# A minibinder for a Pseudanabaena NUDIX hydrolase

A tryptophan marks one edge of the binding site on this target, a NUDIX hydrolase from Pseudanabaena. From there the site runs across isoleucine-rich strands to the end of a helix.

Target sequence: MNKIRCKAMCVCSYQESILVAWGEDPRNGATFYRPLGGSIEFGETSQSAIVREIKEEIGADITDVKLLGVLESLFEFEGKRCHEVVFIYDAELVDKNLYAEKTIIGRETDGSEIIATWQKLDYFAAKERLVPEGLFDLLTR

Starting binder, 64 residues: MYLYVYARARLGAENKGRYIEFEFLVRKELVKSDEQLKRIALRVAKVQYPEVSGFSKMEVKIVN

In silico complex, binder last:
């Protein structure tokens, strides 16, 4: 059954960098980066969802949570068509030690590992794919 | 609570002693064994250095 999914994501910007999870499509090996976040649950605002998701994924508290925009994302992953409405947030990490190391290992809700890295935003201008589509333009306008 | 992990990884056998060093944070509760930590570290290394073959050094500290 095809359904539209509502997601919230947070870029956790710091200086000229954002915190992004590395991903790979297992069918063709194509790689991409996305911000941390996940599905908005029934009865939950998108802001509450992002606070919960960052805590679940990397064990971090966030503050100064700010909505940057909403993106529509239509794509295919693992042979399935996907349709997402994605609320894009920025926020500050309360534990400042998390800014000190390039890589933070977390866990998705489904138990899979997240490899999150701080990447300078212009890293995505020409070389690496940042998803959802339109995110780079949203962050650079 | 996080573990701070320092690792030194060998770059393939053909590199004859070449290595990379890197660090990462991981939530303490996500690491149930030394074997799991090595697997995580290998995944971290392979994001940028797919020729990594193993580790010659690994140090772990708890970070508040």
């Amino acid at each position: 059954m095809n359904k539209i999914r509502c997601k919230a994501m947070c870029v956790c910007s710091y200086q000229e960098s954002i915190l992004v999870a590395w991903g790979e499509d297992p069918r063709n090996g194509a790689t991409f980066y996305r911000p941390l976040g996940g599905s908005i649950e029934f009865g939950e605002t998108s802001q509450s969802a992002i606070v919960r998701e960052i805590k679940e994924e990397i064990g971090a508290d966030i503050t100064d949570v700010k909505l940057l925009g909403v993106l529509e994302s239509l794509f295919e992953f693992e042979g399935k068509r996907c349709h997402e409405v994605v609320f894009i947030y920025d926020a500050e990490l309360v534990d400042k030690n998390l800014y000190a190391e390039k890589t933070i290992i977390g866990r998705e809700t489904d138990g899979s590992e997240i490899i999150a890295t701080w990447q300078k935003l212009d890293y995505f201008a020409a070389k690496e794919r940042l998803v959802p589509e339109g995110l780079f333009d949203l962050l650079t306008r | 609570m996080y573990l701070y992990v320092y690792a030194r990884a060998r770059l393939g056998a053909e590199n004859k002693g070449r290595y990379i060093e890197f660090e990462f944070l991981v939530r303490k509760e996500l690491v149930k064994s030394d074997e799991q930590l090595k697997r995580i570290a290998l995944r971290v290394a392979k994001v940028q250095y797919p020729e990594v073959s193993g580790f010659s050094k690994m140090e772990v500290k708890i970070v508040n």

All structures and binding effects here are computed, not measured, and may be mistaken. Each design makes one edit to the running best, which begins as the starting binder.

## The binder's loop and first strand

Design 1. Is Leu30→Phe bad news for predicted binding?

Result: No, good news: predicted binding rises. In this binder loop, leucine rests against the target's Gly106 and Arg107. Phenylalanine keeps that footing and also reaches Glu57 and Ile58 at the end of the target helix. The wider coverage probably outweighs the loss of a hydrogen bond from the binder's Arg27 to the target's Glu56 backbone. Phe30 joins the running best.

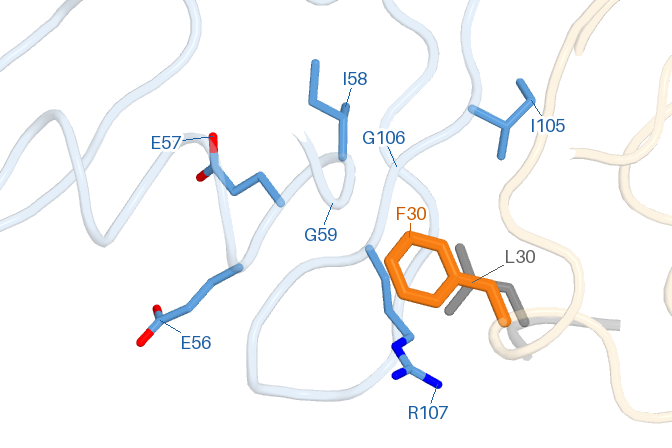
Leu30→Phe near the target's Glu57, Ile58, Gly106 and Arg107, with the old side chain gray, the new one orange and target residues blue. In every panel, a dashed line is a polar contact in that particular model; a bond that most other predictions lack is treated as absent in the text.

Design 2. Is the Tyr2→Glu variant worth pursuing for binding?

Result: No, it is predicted to bind worse. From the binder's first strand, tyrosine hydrogen-bonds to the target's Ile58 backbone and lies against Leu98. Glutamate does neither and puts a negative charge near the target's Glu101, so lost packing and repulsion may both contribute. Other contacts shift too, with the binder's Tyr4 leaving Glu101. Tyr2 stays.

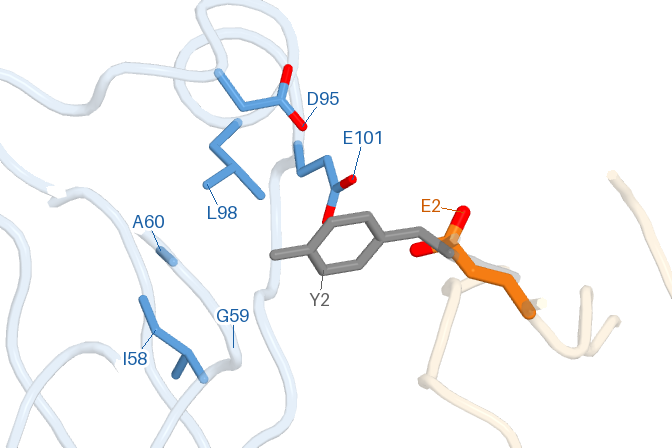
Tyr2→Glu with the target's Ile58, Leu98 and Glu101.

Design 3. Is binding to the target enhanced by the Phe30→Tyr variant?

Result: No, it is diminished in the prediction. Tyrosine still covers the target's Gly106 and Arg107, but trades the packing on Glu57 and Ile58 for hydrogen bonds to the Glu56 and Glu57 backbone. A hydroxyl gives up water to make such bonds, and here they apparently fail to repay the lost packing. Phe30 stays.

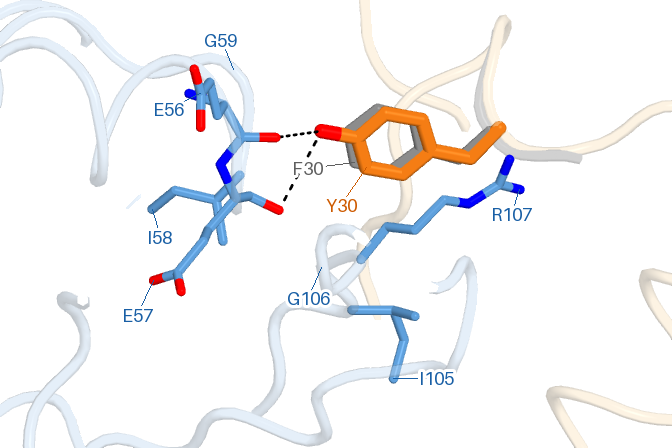
Phe30→Tyr with the target's Glu56, Glu57, Ile58, Gly106 and Arg107.

## The binder's helix, tail and loop

Design 4. Weaker or stronger: the binder with Val47→Gly?

Result: Weaker, by prediction. Valine projects from the binder's helix onto the target's Trp22 and Ile115. Glycine has no side chain and makes no lasting contact. It probably leaves this hydrophobic patch uncovered and may also loosen the helix. Val47 is retained.

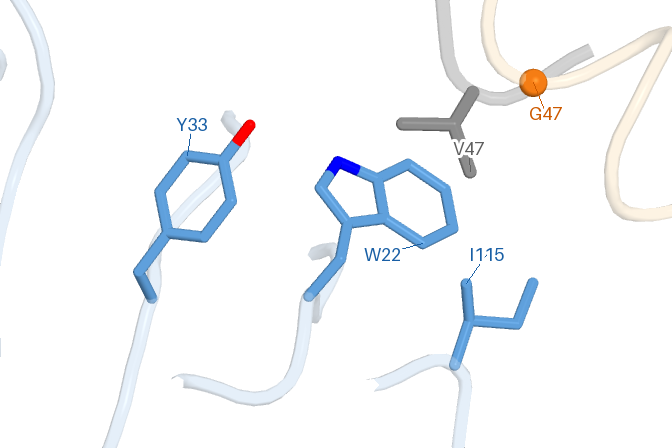
Val47→Gly with the target's Trp22 and Ile115.

Design 5. Relative to the running best, would Asn64→Asp be expected to raise or lower binding?

Result: Neither; it would likely leave binding about unchanged. The binder's terminal asparagine only grazes the target's Asn97, while aspartate hydrogen-bonds to it through the backbone. Such a bond needs no particular side chain, which may explain the indifference. The edit is not kept.

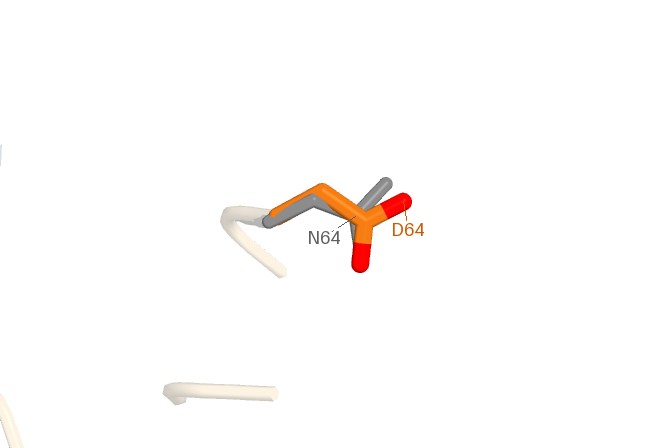
Asn64→Asp, with no target residue close enough to be drawn.

Design 6. Does Phe30→Met spell trouble for predicted binding?

Result: No, the predicted news is about neutral. Methionine gives up the target's Glu57 and Ile58, keeps Gly106 and Arg107, and picks up Ile105. The binder's Val63 also comes to touch the target's Asn97. The flexible, nonpolar chain seems to find a different fit of similar worth. Phe30 remains.

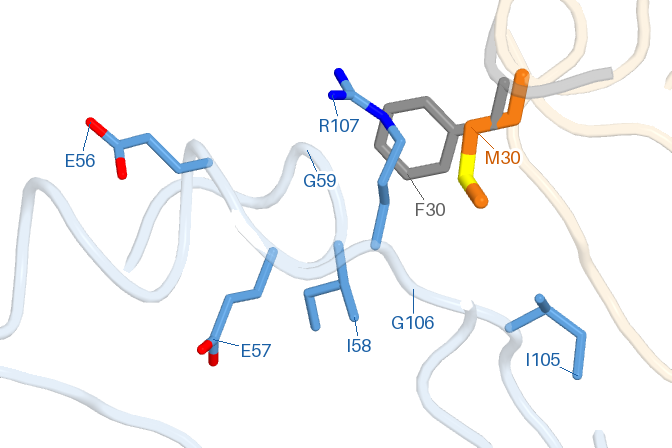
Phe30→Met with the target's Glu57, Ile58, Ile105, Gly106 and Arg107.

## The binder's strands and helix

Design 7. Is Glu59→Lys worth pursuing for binding?

Result: Not for binding; the prediction is much the same. At this position on the binder's third strand, neither side chain has a steady partner on the target, which is presumably why reversing the charge matters so little. The binder keeps Glu59.

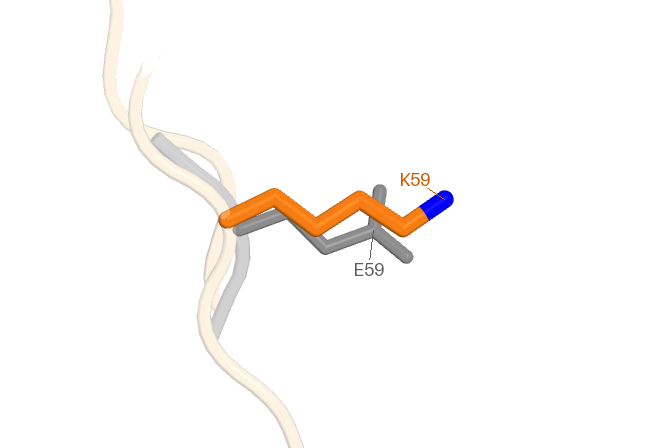
Glu59→Lys, with no target residue near enough to be shown.

Design 8. Does Val47→Glu enhance binding to the target?

Result: No, predicted binding is diminished. Glutamate still touches the target's Trp22 but loses Ile115, and a carboxylate is a poor match for a greasy surface. The binder's Arg27 also ends up near the like-charged Lys55 of the target. Together with the glycine variant, this suggests that position 47 needs nonpolar bulk. Val47 stays.

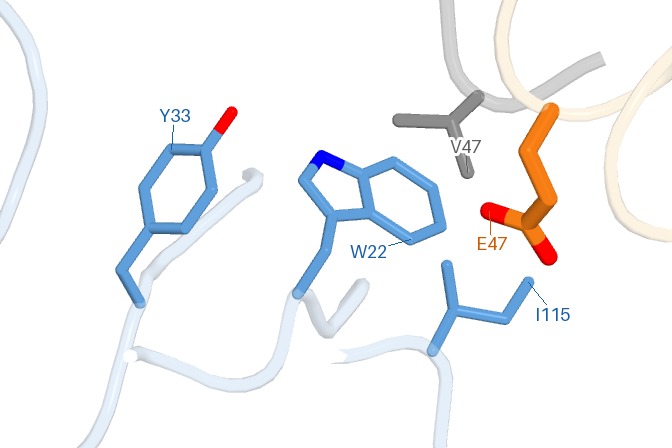
Val47→Glu with the target's Trp22 and Ile115.

Design 9. With Phe24→Ile, is the binder weaker or stronger?

Result: Far weaker, in the prediction. Phenylalanine lies on the target's Thr103 and Ile105, the same residues whose backbone pairs with the binder's Leu25 on the second strand. With isoleucine, no reliable bound arrangement emerges, so there are no new contacts to read. The broad ring may support the strand pairing in a way a shorter, branched chain cannot. Phe24 is retained.

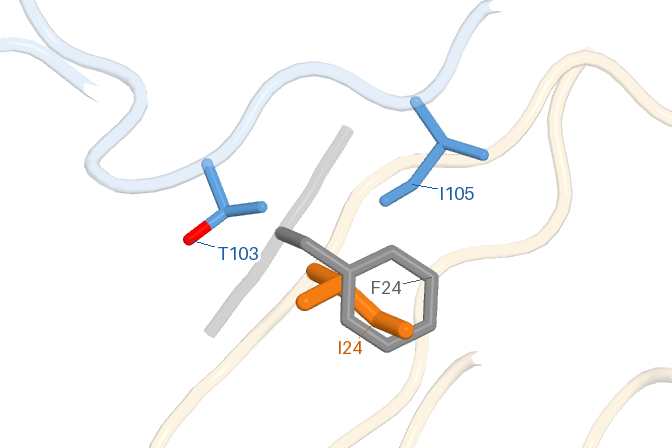
Phe24→Ile with the target's Thr103 and Ile105.

Design 10. Would Arg43→Tyr be expected to raise or lower binding relative to the running best?

Result: Lower it sharply, most likely. From the binder's helix, arginine forms a salt bridge with the target's Glu113 and leans on Ile115. Tyrosine offers bulk but no positive charge, and the variant cannot be placed on the target with confidence. Losing the charge pair is a plausible cause. Arg43 stays.

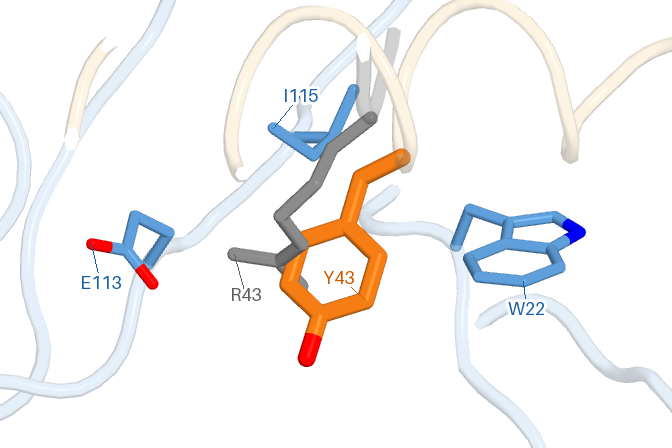
Arg43→Tyr with the target's Trp22, Glu113 and Ile115.

## The loop and helix along the target's strands

Design 11. Is Phe30→Ile bad news for modelled binding?

Result: Yes, modelled binding suffers. Isoleucine touches only the target's Gly106 and Arg107, apparently too short to reach Glu57 and Ile58. The binder's Arg27 regains its hydrogen bond to the target's Glu56 backbone, but that does not make up the difference. Phe30 remains.

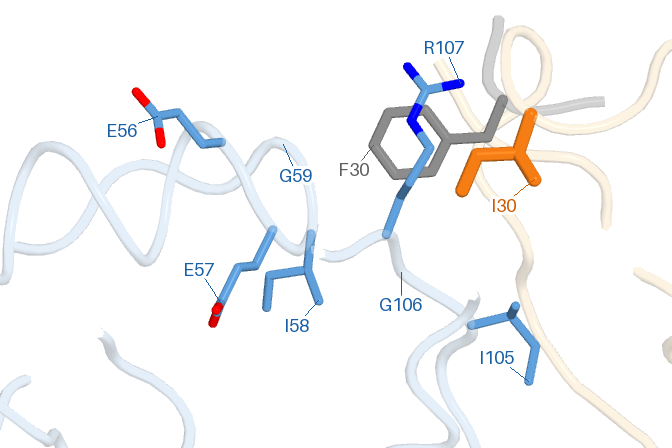
Phe30→Ile with the target's Glu57, Ile58, Gly106 and Arg107.

Design 12. Is the Ile40→Phe variant worth pursuing?

Result: No, it is expected to bind worse. Both side chains reach from the binder's helix to the target's Ile105 and Glu113, so the contacts do not explain the drop. The ring may simply crowd a space that isoleucine already fills. Ile40 stays.

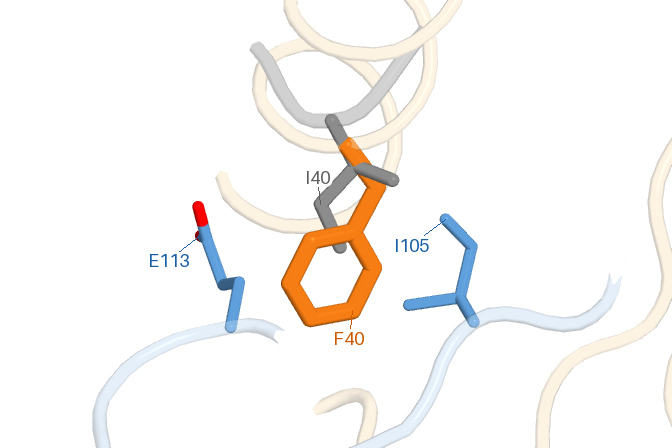
Ile40→Phe with the target's Ile105 and Glu113.

Design 13. Is binding enhanced by Arg43→Ala?

Result: No, predicted binding is greatly diminished. Alanine has neither the charge to pair with the target's Glu113 nor the length to cover Ile115, and again the complex has no trustworthy geometry. Since both a large and a small uncharged replacement fare so badly, arginine's combination of charge and reach is probably what counts. Arg43 is retained.

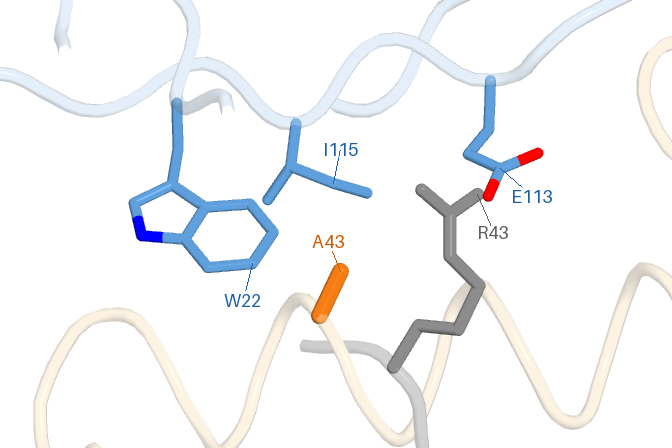
Arg43→Ala with the target's Trp22, Glu113 and Ile115.

## Around the target's helices

Design 14. Weaker or stronger: the binder with Val63→Ile?

Result: Stronger, by prediction. Valine, on the binder's third strand, has no consistent contact with the target. Isoleucine keeps the branched shape that suits a strand, and its extra carbon appears to close the gap to the target's Asn97, against which it now packs. Ile63 joins Phe30 in the running best.

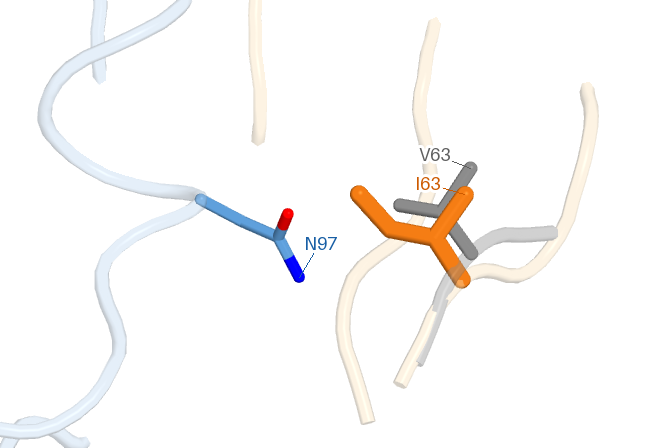
Val63→Ile with the target's Asn97.

Design 15. Against the running best, should Phe30→Leu raise or lower predicted binding?

Result: Lower it, most likely. Restoring leucine keeps the target's Gly106 and Arg107 covered and adds a backbone hydrogen bond to Arg107, but surrenders Glu57 and Ile58. The binder's Ile40 also loses touch with the target's Glu113. The advantage of Phe30 thus holds alongside Ile63, and both stay.

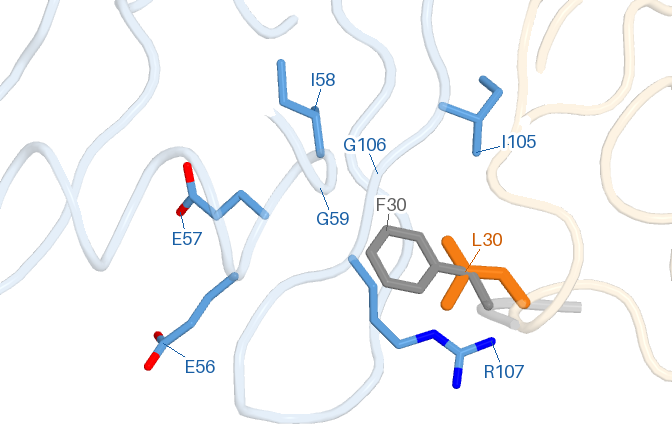
Phe30→Leu with the target's Glu57, Ile58, Gly106 and Arg107.

Design 16. Is Arg27→Tyr bad news for predicted binding?

Result: No, predicted binding rises. Arginine, on the binder's second strand, lies against the target's Ile58 and Gly59, whereas tyrosine touches only Gly59. The contacts alone do not account for the gain. A flat ring may sit well on glycine's exposed backbone, and removing a positive charge near the target's Lys55 may help. Tyr27 is carried forward.

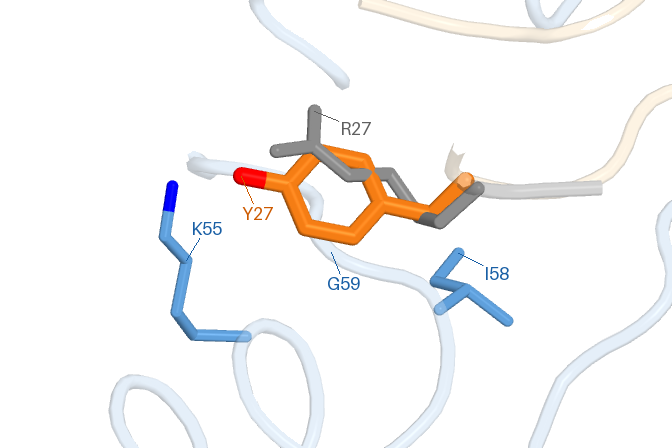
Arg27→Tyr with the target's Lys55, Ile58 and Gly59.

## What the target wants from a binder

The best design combines Leu30→Phe, Val63→Ile and Arg27→Tyr. It is predicted to bind far better than the starting binder, with a confidently modelled interface.

Final sequence: MYLYVYARARLGAENKGRYIEFEFLVYKEFVKSDEQLKRIALRVAKVQYPEVSGFSKMEVKIIN

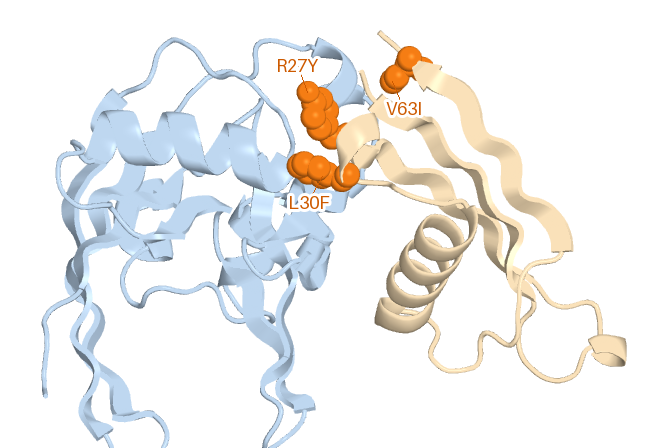
The whole final complex, with the target pale blue, the binder pale orange and the side chains that differ from the start as orange spheres.

The predictions favor a binder strand paired through Leu25 with the target's Thr103 and Ile105, with the ring of Phe24 beside it. On the binder's helix, they favor Arg43 opposite the target's Glu113, and modest aliphatic side chains at 40 and 47, facing Ile105 and Trp22 respectively. Phe24 and Arg43 are the most sensitive positions tried.

At binder position 30, they favor a nonpolar side chain that reaches beyond the target's Gly106 and Arg107: phenylalanine, or about equally methionine. Around the rim, they favor Tyr2 against the target's Leu98, Tyr27 over Gly59 and Ile63 against Asn97. The charge edits at binder positions 59 and 64 make little predicted difference.

The edits to avoid, by these predictions, are glutamate at binder position 2 or 47, glycine at 47, isoleucine at 24, phenylalanine at 40, an uncharged replacement for Arg43, and leucine, isoleucine or tyrosine at 30.